Researcher: The target is a bacterial parvulin-like PPIase: MPQAEARHILVEDETLCAELKSKIQNGEDFSEVAKTHSICPSSQQGGDLGKFGPGQMVQEFDSVVFSTDLNEVQGPIKTQFGYHLIEVTSRTD

The starting antibody Fv, numbered sequentially along its heavy (HC) and light (LC) chains, is: VH: QVQLVQSGAEVKKPGASVKVSCKASGYNILHYAYHWVRQAPGQGLEWMGRILAYKGVTKYAPRLQDRVTMTRDTSTSTVYMELSSLRSEDTAVYYCARDEILRLPSEFYWGQGTTVTVSS VL: DVVMTQSPLSLPVTLGQPASISCKSSQSLDDEDLLATLNWFQQRPGQSPRRLIYEYSKRESGVPDRFSGSGSGTDFTLKISRVEAEDVGVYYCMQDSPNSATFGQGTRLEIK

The predicted pose of the binder on its target:
Amino acid sequence: MPQAEARHILVEDETLCAELKSKIQNGEDFSEVAKTHSICPSSQQGGDLGKFGPGQMVQEFDSVVFSTDLNEVQGPIKTQFGYHLIEVTSRTD
Amino acid sequence: QVQLVQSGAEVKKPGASVKVSCKASGYNILHYAYHWVRQAPGQGLEWMGRILAYKGVTKYAPRLQDRVTMTRDTSTSTVYMELSSLRSEDTAVYYCARDEILRLPSEFYWGQGTTVTVSS
Amino acid sequence: DVVMTQSPLSLPVTLGQPASISCKSSQSLDDEDLLATLNWFQQRPGQSPRRLIYEYSKRESGVPDRFSGSGSGTDFTLKISRVEAEDVGVYYCMQDSPNSATFGQGTRLEIK
Repeated sequence: MPQAEARHILVEDETLCAELKSKIQNGEDFSEVAKTHSICPSSQQGGDLGKFGPGQMVQEFDSVVFSTDLNEVQGPIKTQFGYHLIEVTSRTD
Repeated sequence: QVQLVQSGAEVKKPGASVKVSCKASGYNILHYAYHWVRQAPGQGLEWMGRILAYKGVTKYAPRLQDRVTMTRDTSTSTVYMELSSLRSEDTAVYYCARDEILRLPSEFYWGQGTTVTVSS
Repeated sequence: DVVMTQSPLSLPVTLGQPASISCKSSQSLDDEDLLATLNWFQQRPGQSPRRLIYEYSKRESGVPDRFSGSGSGTDFTLKISRVEAEDVGVYYCMQDSPNSATFGQGTRLEIK
């Protein structure tokens, strides 16, 4: 069974989400951006979601985590709770 | 065990406000969203809004946004819905419901409902 | 403002026979400016609602496999392969999006 580790940021506003993505791509620390801006409880741990397998997260999230390159911030990804940035930090095949 | 226990029935006059509570036990409320849904007598379900408990982020139904406020108190594991400027058509059973944000299996738990009657 | 329209509003069914409930949205749930998901709820007489289906077709934990959801875009269907006495109640579809959610008006399922 494949496993992945990822971190994420959830915000309400799409424009803010895109701005935060740019800041991270320009060198700001993902963990510190998550602690400052994310409305999800994982923000307390820099956005860390720990380890999970396919189908353990909502579909929009799951498809990105198991198909994108490691260590590249992805998003904005929309769910019914807002806009996400996601970075896969490890994945087994 | 997940439990959502709502406050008791209320009788209000038009123009007043009502604040309904929904107390959660057996888990950390910070990881969830909470919806409020009402049902007028003999009618269907109407979504009122939701609150993400961690930072208290809300979205409200456009029809109600000028009158509804949702809050939470993490120290008592309680979410609240307050509806102001009550009218007779606000007579309904008010439900809270817990929703998962990211993780599966997705589980949606409802409170028992709180009857609010608005009459002169 | 996404309107969810159910049909039929009243559905008498013979025990053991299939039932089908339609839900139509006024806007495609896949539209990029909406990007909603679809849920189905059951409310038995005198009870709080419970969710049956989330994300169009995924069954909630503990929901029997005789319940299935399907559809995309604007057209969605809840099916019960063989109706049982405990299935009496009102069924609601709901779209859920970042900015709001909306229920359909409900379909009352009765045993004839």

Modeller: All structures and binding effects here are predictions, not experimental findings.

Researcher: What is the expected outcome of HC T58Y?

Modeller: Probably unchanged binding. Threonine and tyrosine both only graze target E12 from CDR-H2, while LC L34 loses its backbone hydrogen bond to target K78. The starting design remains the template, the best so far.

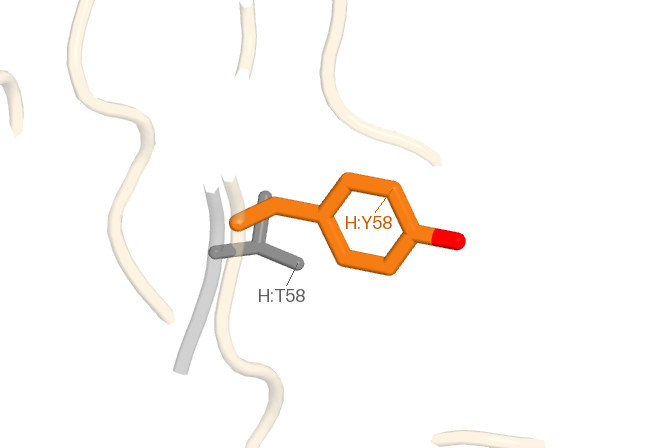
HC T58Y is shown with no target residue close enough to draw; close-ups colour old side chains gray, new ones orange and target residues blue. These views use one predicted model apiece and draw its polar contacts as dashes; only those that persist from model to model count as bonds in the text.

Researcher: Is HC L102I expected to increase affinity?

Modeller: No change is expected. In CDR-H3, isoleucine keeps leucine's backbone hydrogen bond with target V58 and contact with F61, and adds L49 and M57. The LC L34 bond again disappears.

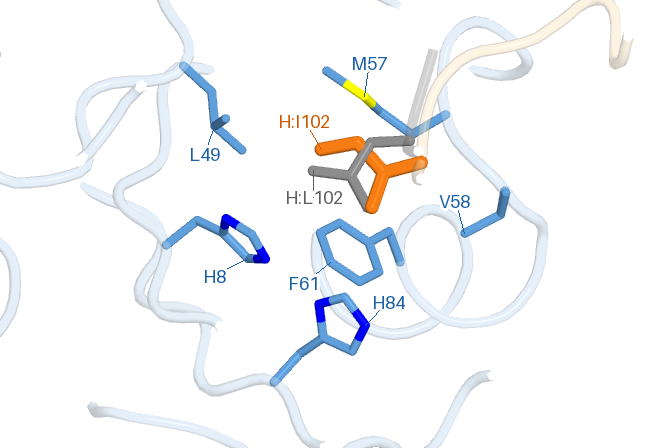
HC L102I is shown with target L49, M57, V58 and F61.

Researcher: Does the HC L52F mutant hold the target more tightly?

Modeller: Yes, its predicted grip is far tighter, and it becomes the template. Both CDR-H2 residues rest against target I39 and F81, but the aromatic ring may fill this hydrophobic patch better. LC T37 gains contact with target Q80, and LC E55 with V58 and Q59, although HC A33 and R50 leave target F81 and HC Y54 leaves I39.

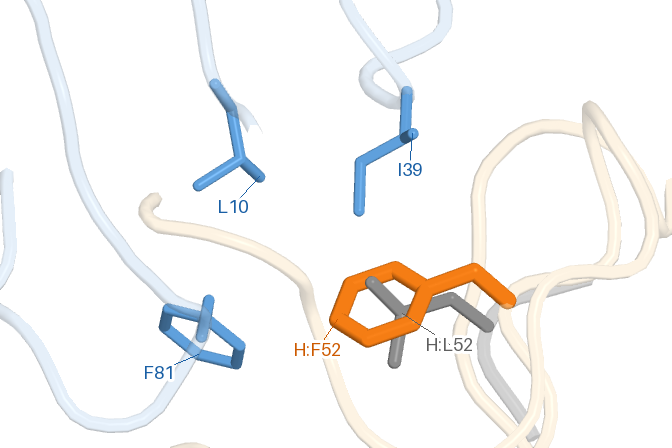
HC L52F is shown with target L10, I39 and F81.

Researcher: Relative to the template, would HC V57N raise or lower binding?

Modeller: Neither, by prediction. Asparagine retains valine's CDR-H2 contact with target I39 but not E12. The salt bridge from HC K59 to target E12 also goes, suggesting it contributes little.

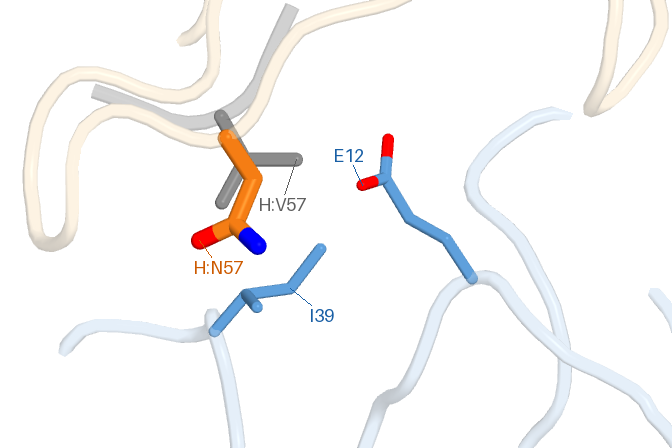
HC V57N is shown with target E12 and I39.

Researcher: Is HC L102I + LC P98A bad news for binding?

Modeller: Neither good nor bad, as modelled, so neither replacement is kept. Isoleucine adds target F81 to the L49, M57 and F61 that leucine touches in this template. In CDR-L3, proline's contacts with target K78, T79, Q80 and G82 narrow to Q80, with which alanine forms a backbone hydrogen bond.

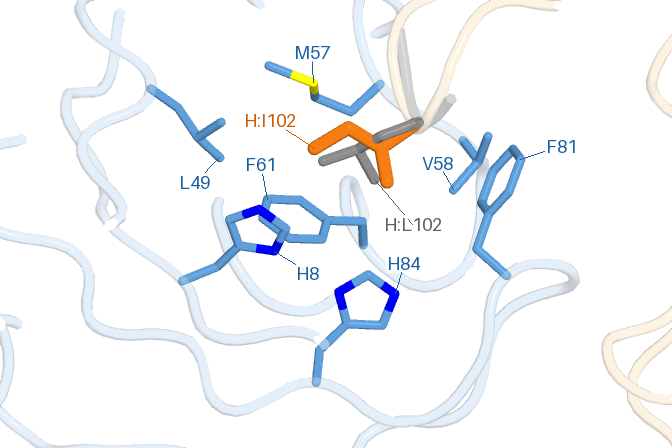
HC L102I is shown with target L49, M57, F61 and F81.

Researcher: HC Y54H: gain, loss or wash?

Modeller: A predicted wash. Like tyrosine, histidine lies against target C40, P41 and Q44, and it hydrogen-bonds to S43. A smaller ring apparently suffices at this CDR-H2 position.

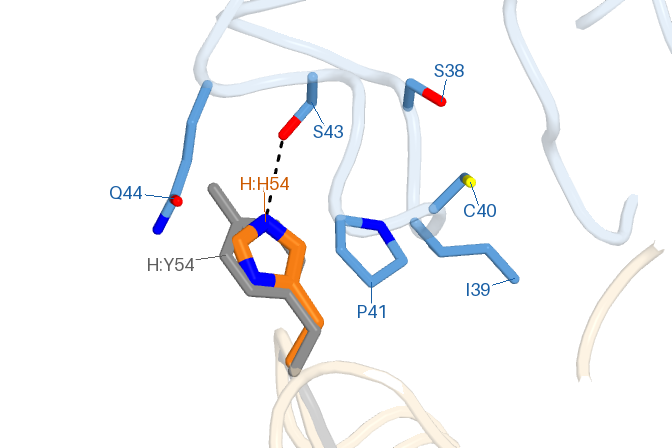
HC Y54H is shown with target C40, P41, S43 and Q44.

Researcher: What should we expect from HC L102I + LC L35R?

Modeller: Binding is expected to stay similar. Isoleucine again reaches target F81. In CDR-L1, leucine's contacts with target E60 and K78 vanish, and arginine finds no lasting partner. Either both replacements matter little or their effects cancel.

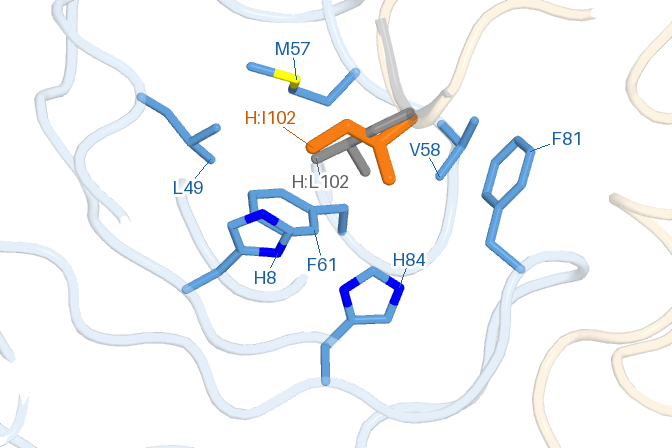
HC L102I is shown among target M57, V58, F61 and F81.

Researcher: Is HC I101F expected to increase affinity?

Modeller: No, a large decrease is expected. This CDR-H3 isoleucine touches target F81; phenylalanine also reaches L10, C40 and P41. However, HC R50 and K55 lose hydrogen bonds to the target backbone at Q80 and T36, respectively. The bulky ring may disturb the surrounding fit despite touching more.

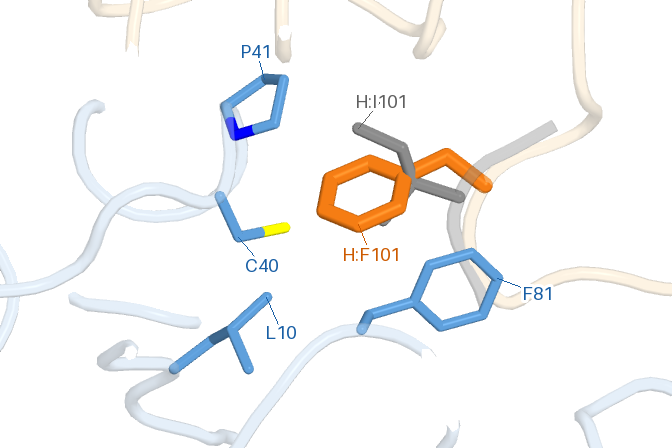
HC I101F is shown with target L10, C40, P41 and F81.

Researcher: Does the mutant with LC P98A alone hold on more tightly?

Modeller: The prediction says yes, and it becomes the template. Alanine only brushes the target K78, T79, Q80 and G82 that proline pressed against, and HC Y54 regains target I39. Removing proline might relax the loop, but the contacts explain neither the gain nor its absence alongside HC L102I.

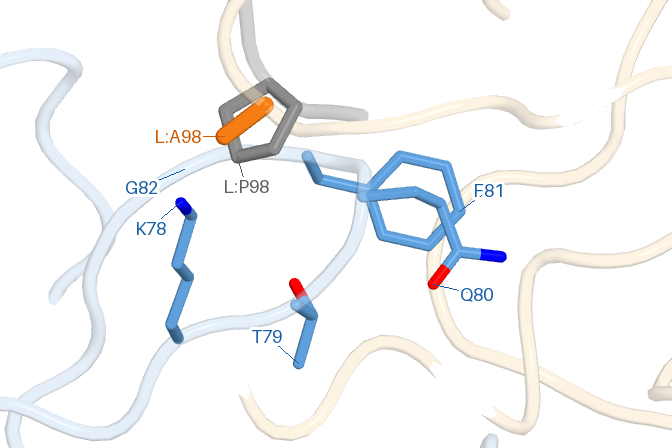
LC P98A is shown with target K78 through G82.

Researcher: Would LC L34I raise or lower binding?

Modeller: Neither is expected. Leucine skims target K78, while isoleucine hydrogen-bonds to it through the CDR-L1 backbone, an interaction that needs no particular side chain.

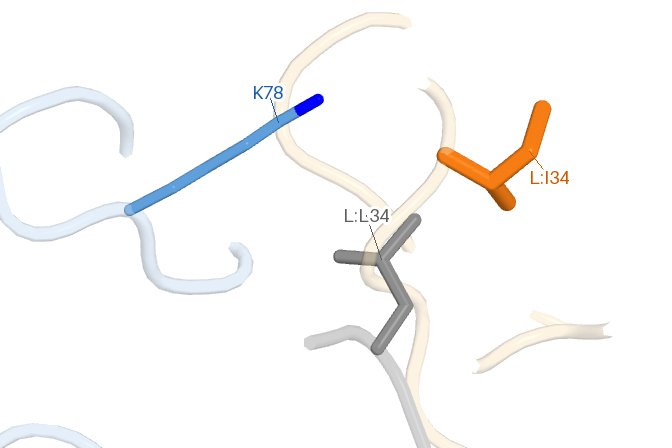
LC L34I is shown near target K78, with the old binder overlaid on the new pose.

Researcher: Is HC R50K + HC R103G bad news?

Modeller: Yes, predicted binding is far worse. In the template, HC R50 in CDR-H2 hydrogen-bonds to the backbone of target Q80, while HC R103 in CDR-H3 bonds to that of L49 and leans on M57. Lysine is shorter and glycine has no side chain, so both anchors may suffer. The mutant cannot be placed reliably, and neither replacement can be blamed alone.

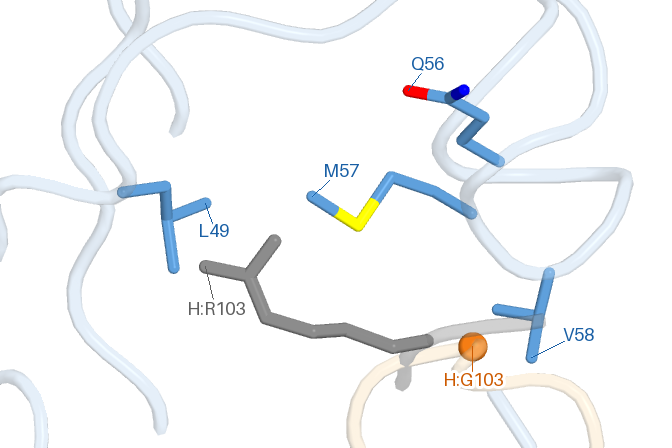
HC R103G is shown with target L49, Q56, M57 and V58, with the mutant overlaid on the template's pose.

Researcher: LC L34Y + LC A98L: gain, loss or wash?

Modeller: A predicted loss. Tyrosine, like the residue it replaces, hardly meets target K78. LC L98 engages more than alanine, touching target G82 and Y83 and bonding backbone to backbone with Q80, but HC R50 loses its own bond to Q80. Crowding is plausible, though the replacements are not separated.

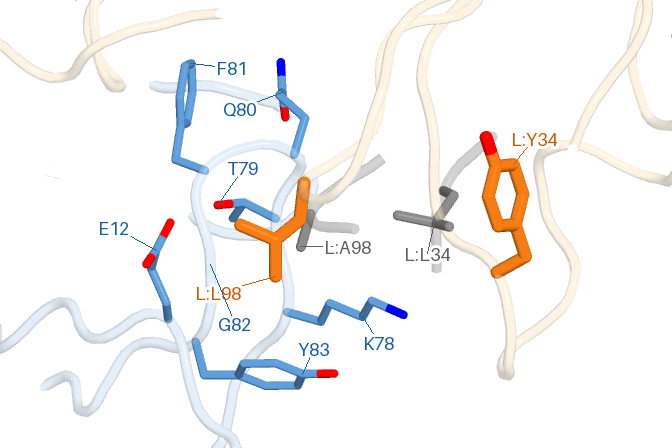
LC L34Y + LC A98L is shown with target K78, Q80, G82 and Y83.

Researcher: What is the expected outcome of HC V57A?

Modeller: Probably unchanged binding. Alanine keeps target I39 and gives up E12, as asparagine does. HC R50 also loses its bond to target Q80 here, so losing that bond alone seems insufficient to explain the earlier declines.

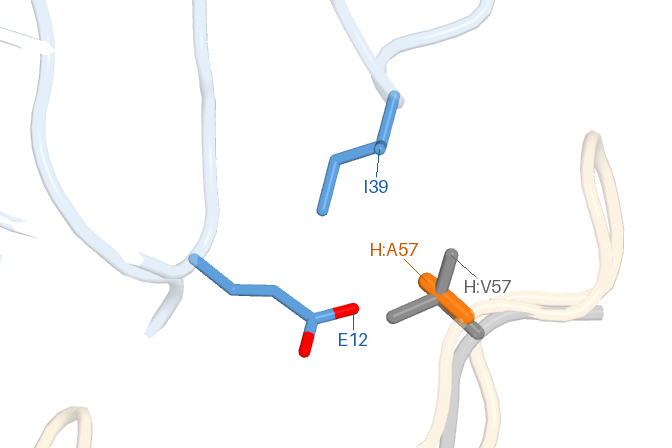
HC V57A is shown with target E12 and I39.

Researcher: Is LC E55K expected to increase affinity?

Modeller: No, a large decrease is expected. The CDR-L2 glutamate sits against target V58 and Q59 and hydrogen-bonds to the Q59 backbone. Lysine trades these for a salt bridge with target E60, while HC L102 loses target L49 and M57. The new charge pair apparently cannot repay the lost bond and hydrophobic packing.

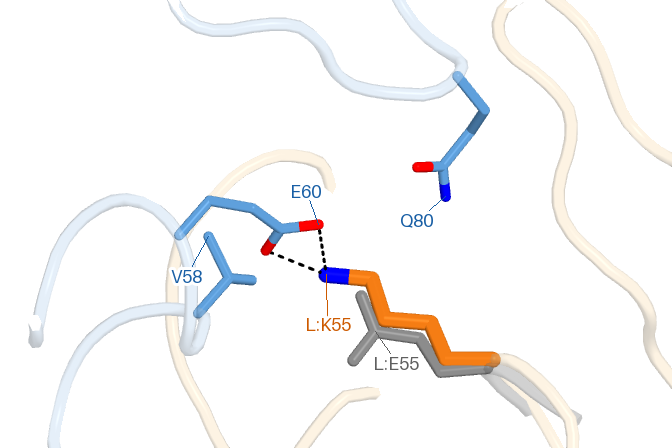
LC E55K is shown with target V58, E60 and Q80, with the old binder overlaid on the new pose.

Researcher: Does the HC Y54G mutant hold on more tightly?

Modeller: No, its modelled grip loosens greatly. Tyrosine covers target I39, C40, P41 and Q44 and hydrogen-bonds to S43, whereas glycine makes no stable contact. Leaving that surface bare probably costs more than new contacts from HC H31 and K55 return.

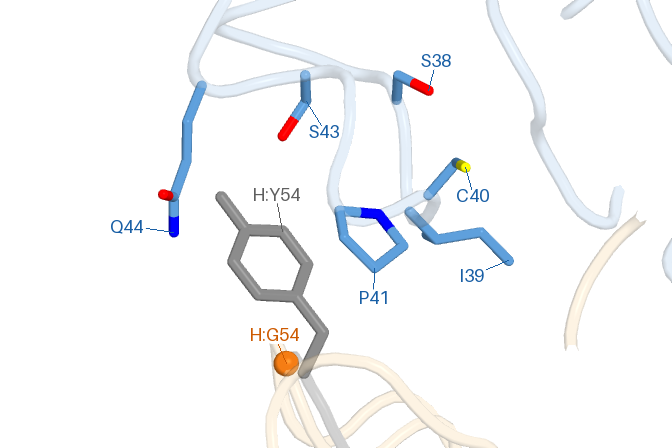
HC Y54G is shown with target I39, C40, P41, S43 and Q44.

Researcher: Would HC H31D + HC A33L raise or lower binding?

Modeller: Raise it, by prediction, and both CDR-H1 replacements enter the template. Aspartate, like histidine, only grazes target P41, while leucine reaches target F81 where alanine had no steady contact. That hydrophobic contact is a plausible cause, but neither replacement is assessed alone.

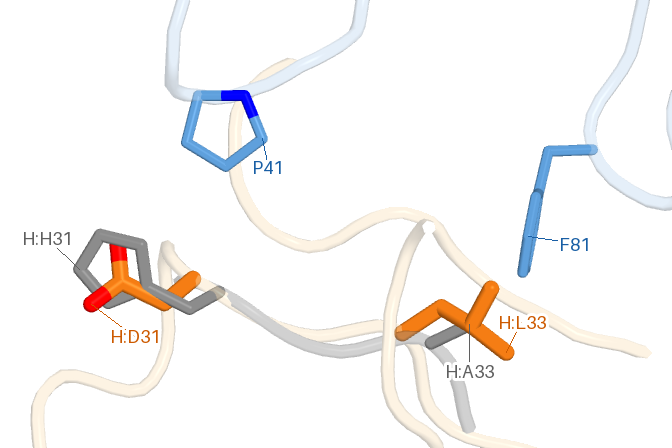
HC H31D + HC A33L is shown with target P41 and F81.

Researcher: Is HC Y54M bad news?

Modeller: Neither good nor bad for computed binding, so tyrosine stays. Methionine preserves the contacts with target C40, P41 and Q44, though not S43. Together with histidine and glycine, this suggests that covering the surface matters more than aromaticity.

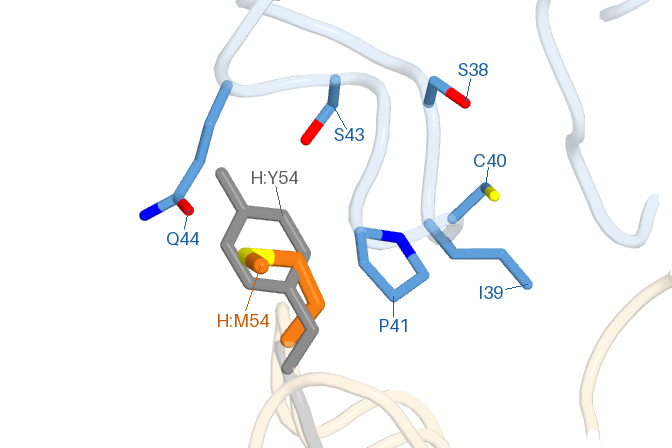
HC Y54M is shown with target C40, P41, S43 and Q44.

Researcher: Which design ranks best overall?

Modeller: HC H31D + HC A33L + HC L52F + LC P98A, predicted to bind far better than the start: VH: QVQLVQSGAEVKKPGASVKVSCKASGYNILDYLYHWVRQAPGQGLEWMGRIFAYKGVTKYAPRLQDRVTMTRDTSTSTVYMELSSLRSEDTAVYYCARDEILRLPSEFYWGQGTTVTVSS VL: DVVMTQSPLSLPVTLGQPASISCKSSQSLDDEDLLATLNWFQQRPGQSPRRLIYEYSKRESGVPDRFSGSGSGTDFTLKISRVEAEDVGVYYCMQDSANSATFGQGTRLEIK

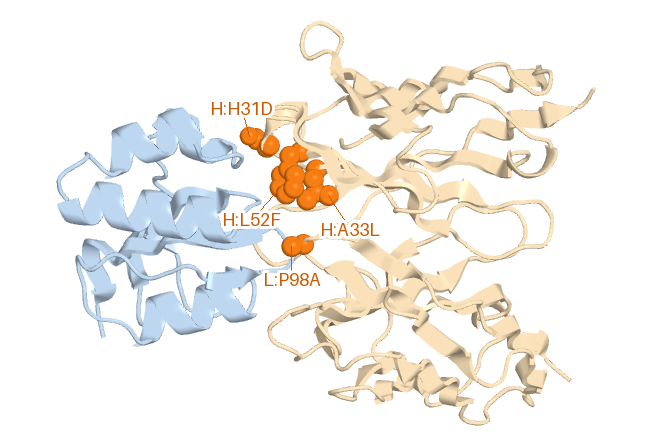
The final complex shows the target in pale blue, the binder in pale orange and side chains differing from the start as orange spheres.

Researcher: What does this target want from a binder?

Modeller: The predictions favor well-fitted hydrophobic side chains around target F81: phenylalanine at HC 52, isoleucine at HC 101 and leucine at HC 33, assessed only with HC D31. They favor enough bulk at HC 54 to cover target C40, P41 and Q44, and a small alanine at LC 98.

In CDR-H3, HC L102 and L104 supply aliphatic packing and backbone hydrogen bonds to target V58 and Q56, respectively. The favored designs also keep HC R50, HC R103 and LC E55, which can bond to the target backbone. HC 57 and 58 appear tolerant.

The predictions argue against phenylalanine at HC 101, glycine at HC 54, charge reversal at LC 55, and the pairs HC R50K + HC R103G and LC L34Y + LC A98L. Extra contacts seem to be worth little when they disturb the neighboring fit.